An antibody Fv against a glutaredoxin domain

The binder covered a mostly helical surface of a glutaredoxin domain-containing protein from Heyndrickxia oleronia, where the end of one helix lay beside the C-terminal helix and the two chain termini. All structures and binding effects described here were computed rather than measured, and may be mistaken.

Target sequence: MKITVYSSDTCPHCVSLKKWLKNNQIDYIEKNVKKAKFAEELQNKGIKVIPYMTIEDENTKEVDSFVGFNPKILAERLL

Starting Fv: VH: QVQLQQSGPELVRPGVSVKISCKGSGYDLAKYPTHWVKQSHAESLEWIGVINTRYNRINYNQKFKDKATMTVDISSSTAYLELARLTSEDSAIYYCARIIYSKGGFFYWGQGTLVTVSS VL: DIVMTQTPKFLLVSAGDKVTITCKASQSVGGLLTWYQQKPGQSPKLLIYYASNRAAGVPDRFTGSGYGTDFTFTISTVQAEDLAVYFCQQFFNIPMTFGGGTKVEIK

The predicted pose of the binder on its target:
Amino acid sequence: MKITVYSSDTCPHCVSLKKWLKNNQIDYIEKNVKKAKFAEELQNKGIKVIPYMTIEDENTKEVDSFVGFNPKILAERLL
Amino acid sequence: QVQLQQSGPELVRPGVSVKISCKGSGYDLAKYPTHWVKQSHAESLEWIGVINTRYNRINYNQKFKDKATMTVDISSSTAYLELARLTSEDSAIYYCARIIYSKGGFFYWGQGTLVTVSS
Amino acid sequence: DIVMTQTPKFLLVSAGDKVTITCKASQSVGGLLTWYQQKPGQSPKLLIYYASNRAAGVPDRFTGSGYGTDFTFTISTVQAEDLAVYFCQQFFNIPMTFGGGTKVEIK
């Protein structure tokens, strides 16, 4: 399982999502949009809202995506 | 129909280990995590941890990290809880449980396994 | 760890009385709060999920409310079969934590 989070340090929902992932001992790769490269990746995907999170199954390569911070949905998937 | 069937009661002496089984039926143990809960008396429930083989995750409550070991045998559809170096404080009922998140919590519970540590 | 403070610890009531149980979380758990009933000699039974939704087959006299840190569970007209210990539980963060329980006895 590979988790990637596009976020910023000042976005309240981004801060909440990252805190929730850390508190639940869920490892992730942060792509902070202060770096233009990562902001451009979101633009190319057509994603206009952060946080944007992906979960990749490393065996099947299936990717699920999530926008914003919804702990009900995240707990259903990850806990 | 989903069912969690646990092994029978254990009466053991201090210092030994015990291994409790939880056989799941009516669902795929490889897809759904197994949780373990300790009840030391009628008004005390403590979450021990979760083992999730689908995502290769094992998380322990820090309180039980050096006491409990959770494993799963997918071929027999059985989850296990091993408790090490037992003391009287480990005397309790131990449950396996499964979360149904569309129902917001532990909906399926095993019948419980009573562990009694005699002095 | 999120501490769940459940009050009261014990209630002795008559059939037909209203029972009110509260849980306070040491930090917000949003709506990820569950209420269980445990009758003598049984495993816990999920009654209320996501703070306010009754599980299938649970009578209308059982209700829950709240969001964030303050949660309330009510039995509007308690019946003899409601003799049990009631627990709240958060599933927002691991370790998942339970309230200390409320024993309800019917005189």

The prefixes H: and L: mark the binder's heavy and light chains, and unprefixed residues belong to the target. Numbering is sequential along each chain and follows no antibody scheme.

At the start, CDR-L3 lay across Trp20, Asn24 and Gln25 and reached Pro71 and Leu79. L:Leu32 rested on Pro71 and Lys72, and L:Tyr50 hydrogen-bonded to Glu76. CDR-H2 met Met1, Gln25 and the backbone of Asn24 and Leu78, while H:Tyr101 lay against Glu76 and Leu79. Each round was built on, and compared with, the parent sequence, the best design up to that point.

Round 1. H:Y55F/H:Y101T/L:Y50R was computed to be about neutral. H:Phe55 kept Met1 and added Leu78, whereas the small H:Thr101 gave up the tyrosine's packing on Glu76 and Leu79. L:Arg50 turned the hydrogen bond with Glu76 into a salt bridge but brought positive charge close to Lys72. Gains and losses may have cancelled, and the starting design remained the parent sequence.

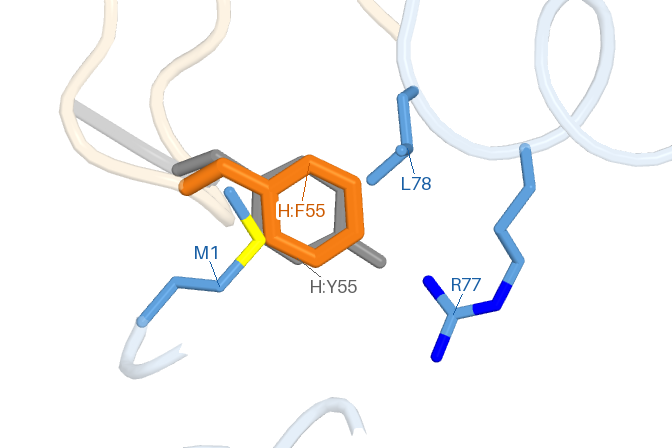
H:Y55F beside Met1, Arg77 and Leu78, with the old side chain gray, the new one orange and target residues blue. In every panel, a dashed line is a polar contact in that particular model; the discussion ignores those that don't recur across predictions.

Round 2. L:G30Y was strongly favored by the calculation and was carried forward. Glycine at this CDR-L1 position had made no steady contact, while tyrosine packed on Phe69 and Pro71. Aromatic rings sit well against proline and other aromatics, so the gain probably came from covering this nonpolar patch. H:Arg57 also came to rest on Ile26, and L:Phe91 on Ala75.

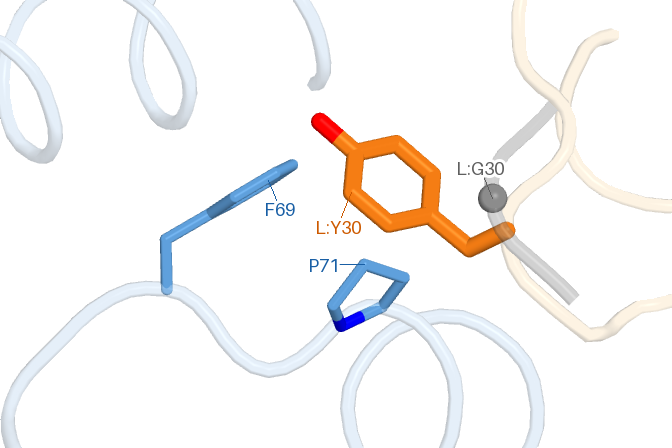
L:G30Y with Phe69 and Pro71.

Round 3. H:Y55W/L:Y30L/L:I94S gave a poorer predicted binder and was dropped. H:Tyr55 had packed on Met1 and hydrogen-bonded to Arg77. Tryptophan kept Met1, bonded to the Arg77 backbone and extended to the target's Ile55 and Asp57, and H:Arg54 gained a salt bridge with Asp64. However, L:Leu30 no longer reached Phe69, L:Ser94 lost the isoleucine's packing on Asn24 and Gln25, and L:Tyr50 lost its bond to Glu76. The light-chain losses plausibly outweighed the heavy-chain gains.

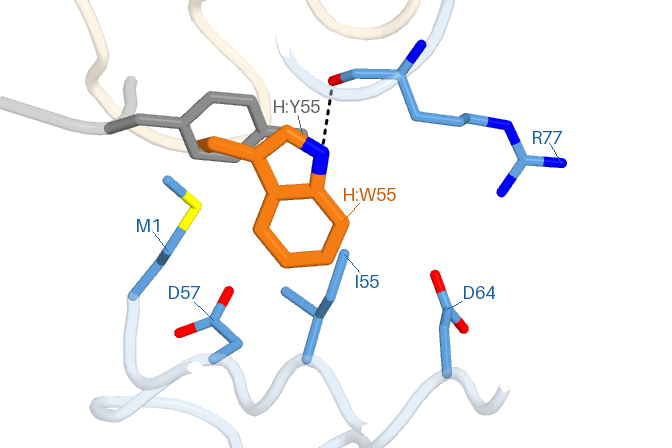
H:Y55W with the target's Met1, Ile55, Asp57, Asp64 and Arg77.

Round 4. H:Y55E was computed to be unfavorable and was not kept. Glutamate stayed against Met1 and replaced the hydrogen bond to Arg77 with a salt bridge. Meanwhile H:Arg57 lost Ile26 and its bond to the Asn24 backbone, and L:Met96 left Leu79. Pairing opposite charges was not enough here, perhaps because the neighboring contacts shifted.

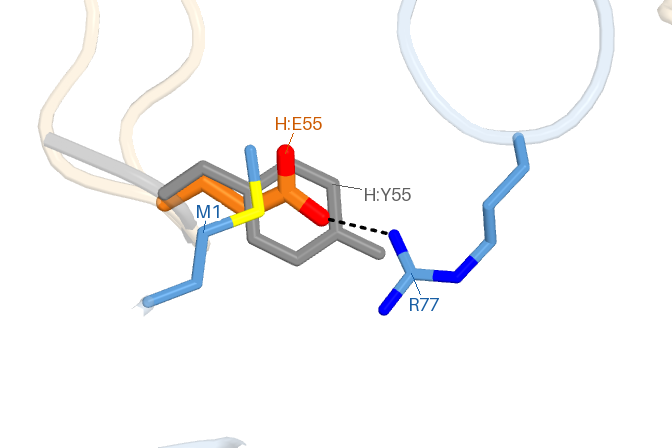
H:Y55E with Met1 and Arg77.

Round 5. H:Y101L/L:G31E/L:N93Q made a better predicted binder, which became the parent sequence. In CDR-L3, L:Asn93 had hydrogen-bonded to Asn24, whereas the longer glutamine bonded to and packed on Asn23. L:Glu31 added a complementary charge near Lys72 but only grazed it, and H:Leu101 brushed Glu76 as lightly as the tyrosine had in the parent sequence. The glutamine made the clearest new contact, although no mutation was tested separately.

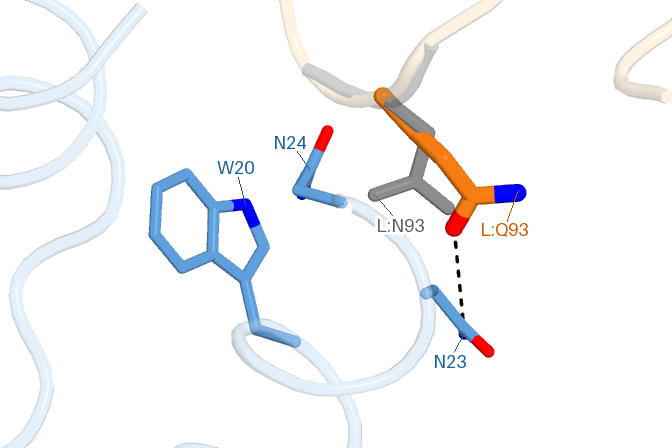
L:N93Q with Trp20, Asn23 and Asn24.

Round 6. The calculation disfavored H:Y55D/H:S102K/L:I94Q, and the parent sequence stood. H:Asp55 formed a salt bridge with Arg77 but lacked the tyrosine's packing against it. H:Lys102 made a backbone hydrogen bond to Glu76, which serine had scarcely met. L:Gln94 kept the backbone bond to Asn24 but packed on Leu79 instead of Asn24 and Gln25, and H:Arg57 lost Asn24 and Ile26. This round alone could not assign the blame.

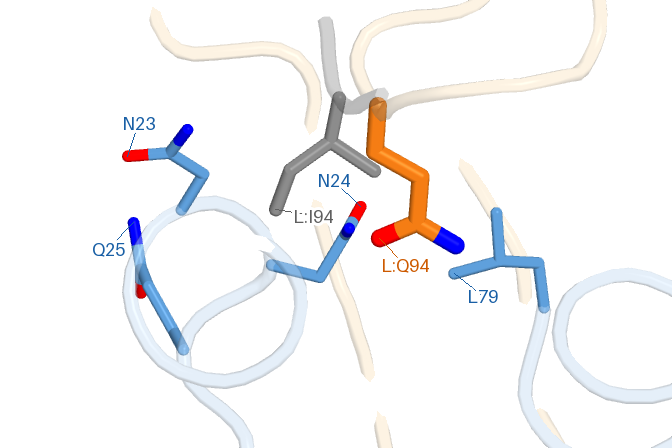
L:I94Q with Asn23, Asn24, Gln25 and Leu79.

Round 7. L:Y30L/L:L32F/L:I94Y was computed to be highly unfavorable and was discarded. The complex could not be modelled with confidence, so there were no new contacts to interpret. The mutations had replaced residues that packed on Phe69, Pro71, Lys72, Asn24 and Gln25, and disturbing so much of the light-chain surface at once may have spoiled its fit.

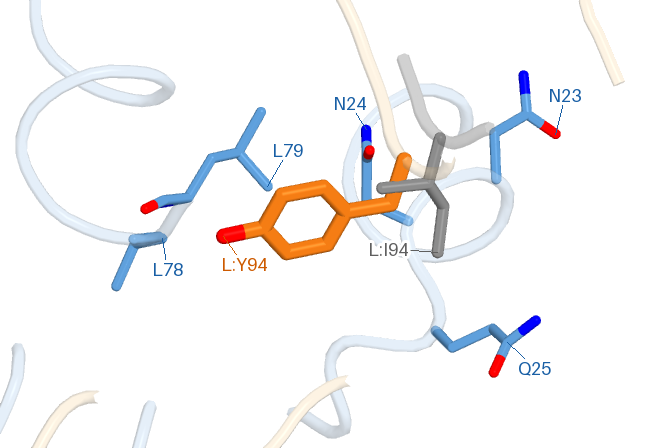
L:I94Y with Asn23, Asn24, Gln25, Leu78 and Leu79.

Round 8. H:S102K left predicted binding essentially unchanged and was not adopted. Like serine, lysine at this CDR-H3 position made only glancing contact with Glu76. A positive charge near an acidic residue apparently offered little without a steady pairing.

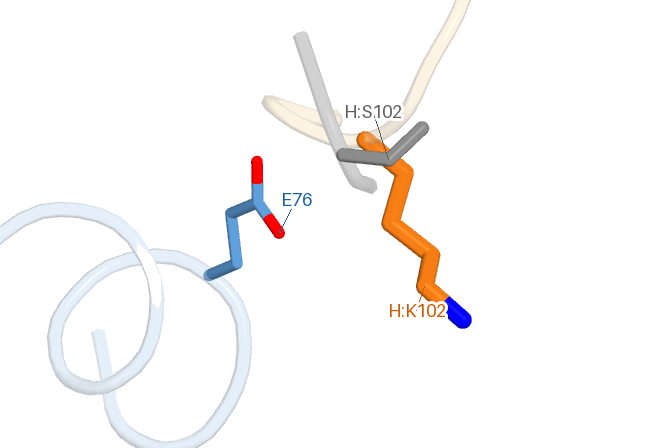
H:S102K near Glu76.

Round 9. H:Y55F/L:F92K/L:I94F produced a much poorer predicted binder and was set aside. L:Phe92 had spanned Trp20 and Pro71. Lysine kept the packing and backbone bond at Trp20 but lost Pro71, putting a charge where a ring had joined nonpolar surfaces. L:Phe94 traded Gln25 for Leu79, and H:Phe55 gained Leu78 but could not hydrogen-bond to Arg77. The bonds from L:Gln93 to Asn23 and H:Arg57 to Asn24 also disappeared. Since H:Y55F had been part of a neutral set in round 1, the CDR-L3 mutations were the likelier cause.

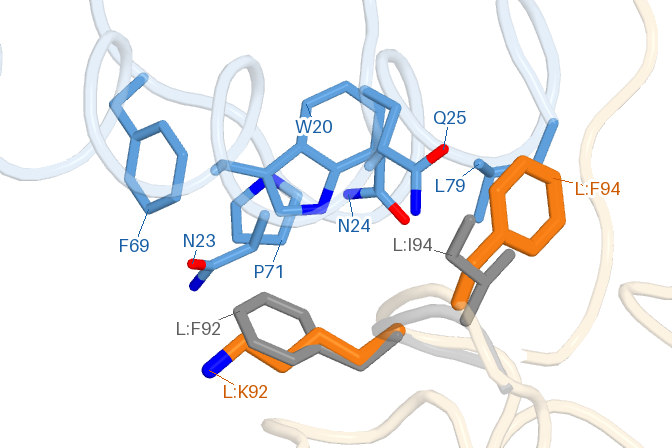
L:F92K/L:I94F with Trp20, Asn23, Asn24, Gln25, Phe69, Pro71 and Leu79.

Round 10. L:I94Q on its own was strongly disfavored by the calculation, so isoleucine stayed. As in round 6, the backbone bond to Asn24 survived, but the side chain left Asn24 and Gln25 for Leu79, and H:Arg57 lost its bond to Asn24. The compact, branched isoleucine seemed to fit against these polar residues better than a flexible amide did. This mutation could thus have accounted for the outcome of round 6.

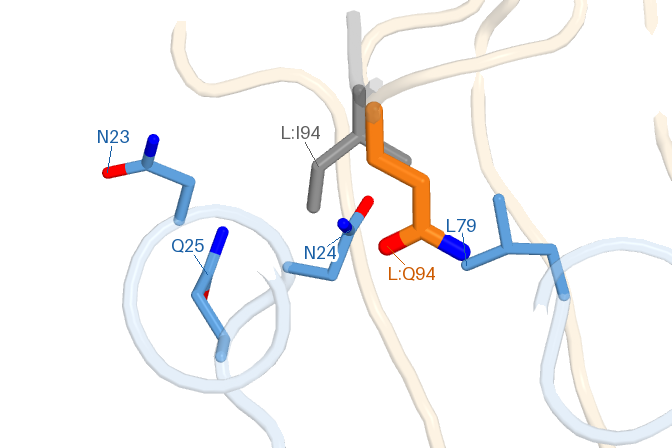
L:I94Q with Asn23, Asn24, Gln25 and Leu79.

Round 11. H:L101V/L:F91W/L:F92W was computed to be very unfavorable and was rejected. H:Val101 packed on Glu76, which leucine had only brushed. L:Trp91 packed on Ala75 and Glu76, where phenylalanine had lightly touched Ala75 and Leu79, and L:Trp92 added Phe69 to Trp20 and Pro71. Although L:Met96 lost Leu79, the contacts mostly grew and did not explain the result. Adjacent tryptophans may have crowded the loop.

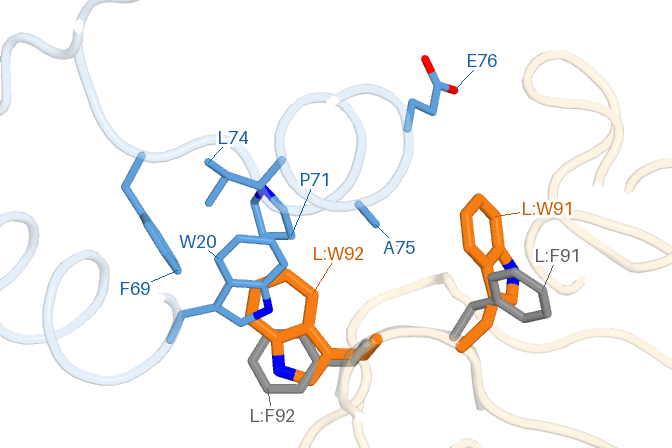
L:F91W/L:F92W with Trp20, Phe69, Pro71, Leu74, Ala75 and Glu76.

Round 12. H:Y55D/L:L32F/L:I94H was a far poorer predicted binder and went no further. The replaced residues had covered Met1 and Arg77, Pro71 and Lys72, and Asn24 and Gln25, respectively, but no reliable arrangement of the new complex emerged. As in round 7, L:L32F came with a ring at L:94, so either or both may have been too bulky.

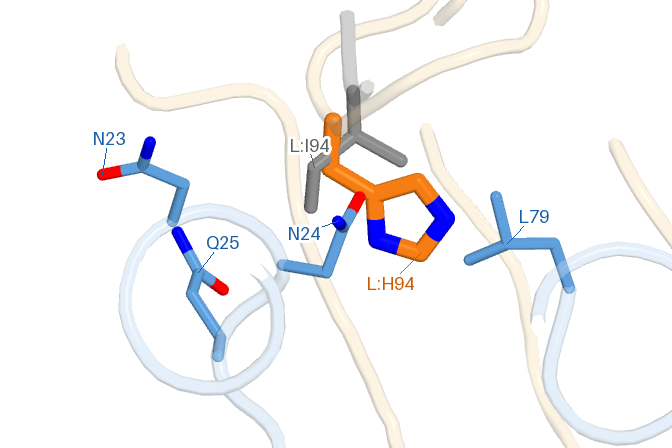
L:I94H with Asn23, Asn24, Gln25 and Leu79.

Round 13. H:N52I/H:Y55D/H:S102K was favored by the calculation and became the parent sequence. H:Asn52 had made no steady contact, whereas isoleucine packed on Leu79, a natural hydrophobic partner. H:Asp55 kept Met1 and exchanged the tyrosine's packing and hydrogen bond at Arg77 for a salt bridge. H:Lys102 again scarcely reached Glu76. H:Arg57 lost its bond to Asn24, so that bond was evidently dispensable. Given round 8, the benefit probably arose in CDR-H2, but the shares of isoleucine and aspartate remained unknown.

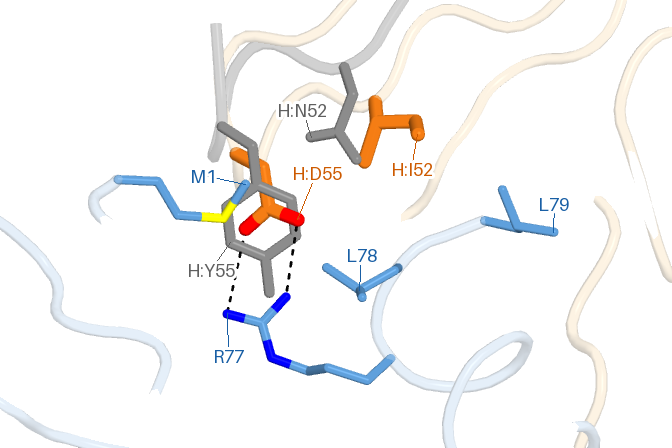
H:N52I/H:Y55D with Met1, Arg77, Leu78 and Leu79.

Round 14. H:Y32D/L:I94Q/L:M96F was computed to be unfavorable and was not retained. Neither residue at H:32 made steady contact. L:Gln94 gained a hydrogen bond to Gln25 but again lost the packing on Asn24 and Gln25. L:Phe96 lay on Leu79 as methionine had, while H:Ile52 lost Leu79 and H:Arg57 lost Ile26. The ring may have displaced H:Ile52, though round 10 made L:I94Q a sufficient suspect.

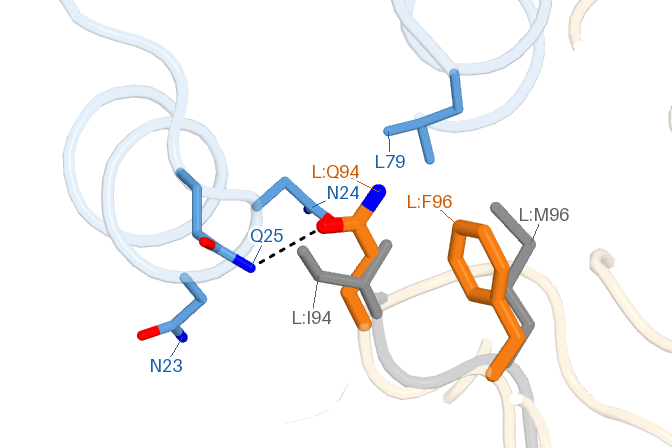
L:I94Q/L:M96F with Asn23, Asn24, Gln25 and Leu79.

Round 15. H:L29I was neutral in the calculation, and the parent sequence was kept. Neither isomer at this CDR-H1 position made steady contact with the target, consistent with the lack of effect.

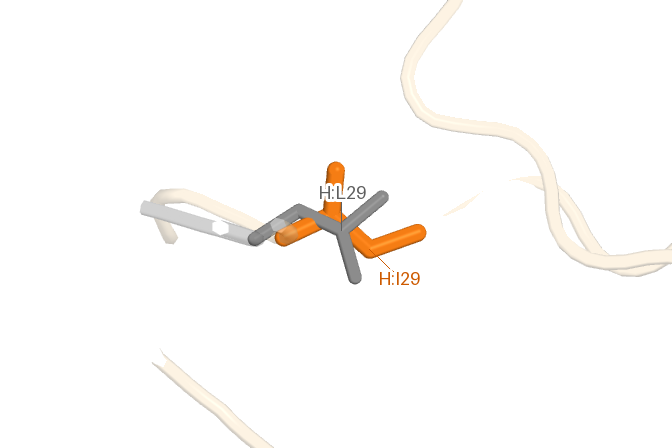
H:L29I, with no target residue near enough to be drawn.

The best design overall came from round 13 and carried H:N52I/H:Y55D/H:Y101L/H:S102K and L:G30Y/L:G31E/L:N93Q. It was a far better predicted binder than the starting Fv, with a confidently modelled interface.

Final Fv: VH: QVQLQQSGPELVRPGVSVKISCKGSGYDLAKYPTHWVKQSHAESLEWIGVIITRDNRINYNQKFKDKATMTVDISSSTAYLELARLTSEDSAIYYCARIILKKGGFFYWGQGTLVTVSS VL: DIVMTQTPKFLLVSAGDKVTITCKASQSVYELLTWYQQKPGQSPKLLIYYASNRAAGVPDRFTGSGYGTDFTFTISTVQAEDLAVYFCQQFFQIPMTFGGGTKVEIK

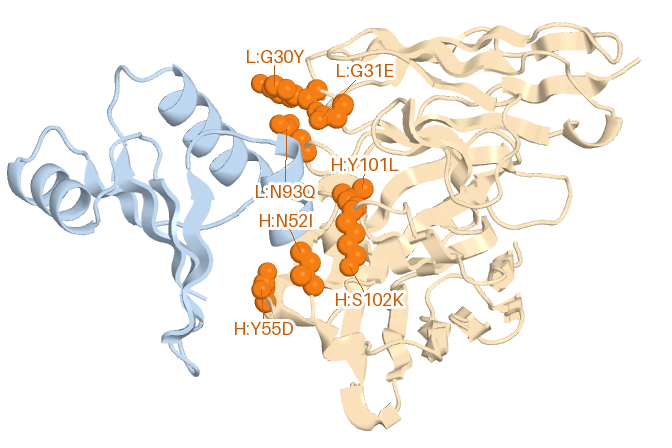
The final complex, with the target pale blue, the binder pale orange and side chains that differ from the start as orange spheres.

The predictions favored aromatic and hydrophobic cover over Trp20, Phe69 and Pro71, supplied by L:Tyr30, L:Phe92 and L:Leu32. Tyrosine at L:30 was the only gain traced to a single mutation. They also favored isoleucine at L:94 against Asn24 and Gln25: every design that replaced it was a poorer predicted binder, although only glutamine was tested alone. Polar contacts from L:Gln93 to Asn23 and L:Tyr50 to Glu76 flanked this core.

At the target's termini, the best design placed the nonpolar H:Ile52 and L:Met96 on Leu79, H:Asp55 against Arg77, and H:Arg57 on Met1, Ile26 and the Leu78 backbone. The calculations argued against glutamate at H:55 and, less directly, against lysine at L:92, phenylalanine at L:32 and paired tryptophans at L:91 and L:92. Overall, they favored covering exposed nonpolar surface while preserving the close fit of CDR-L3.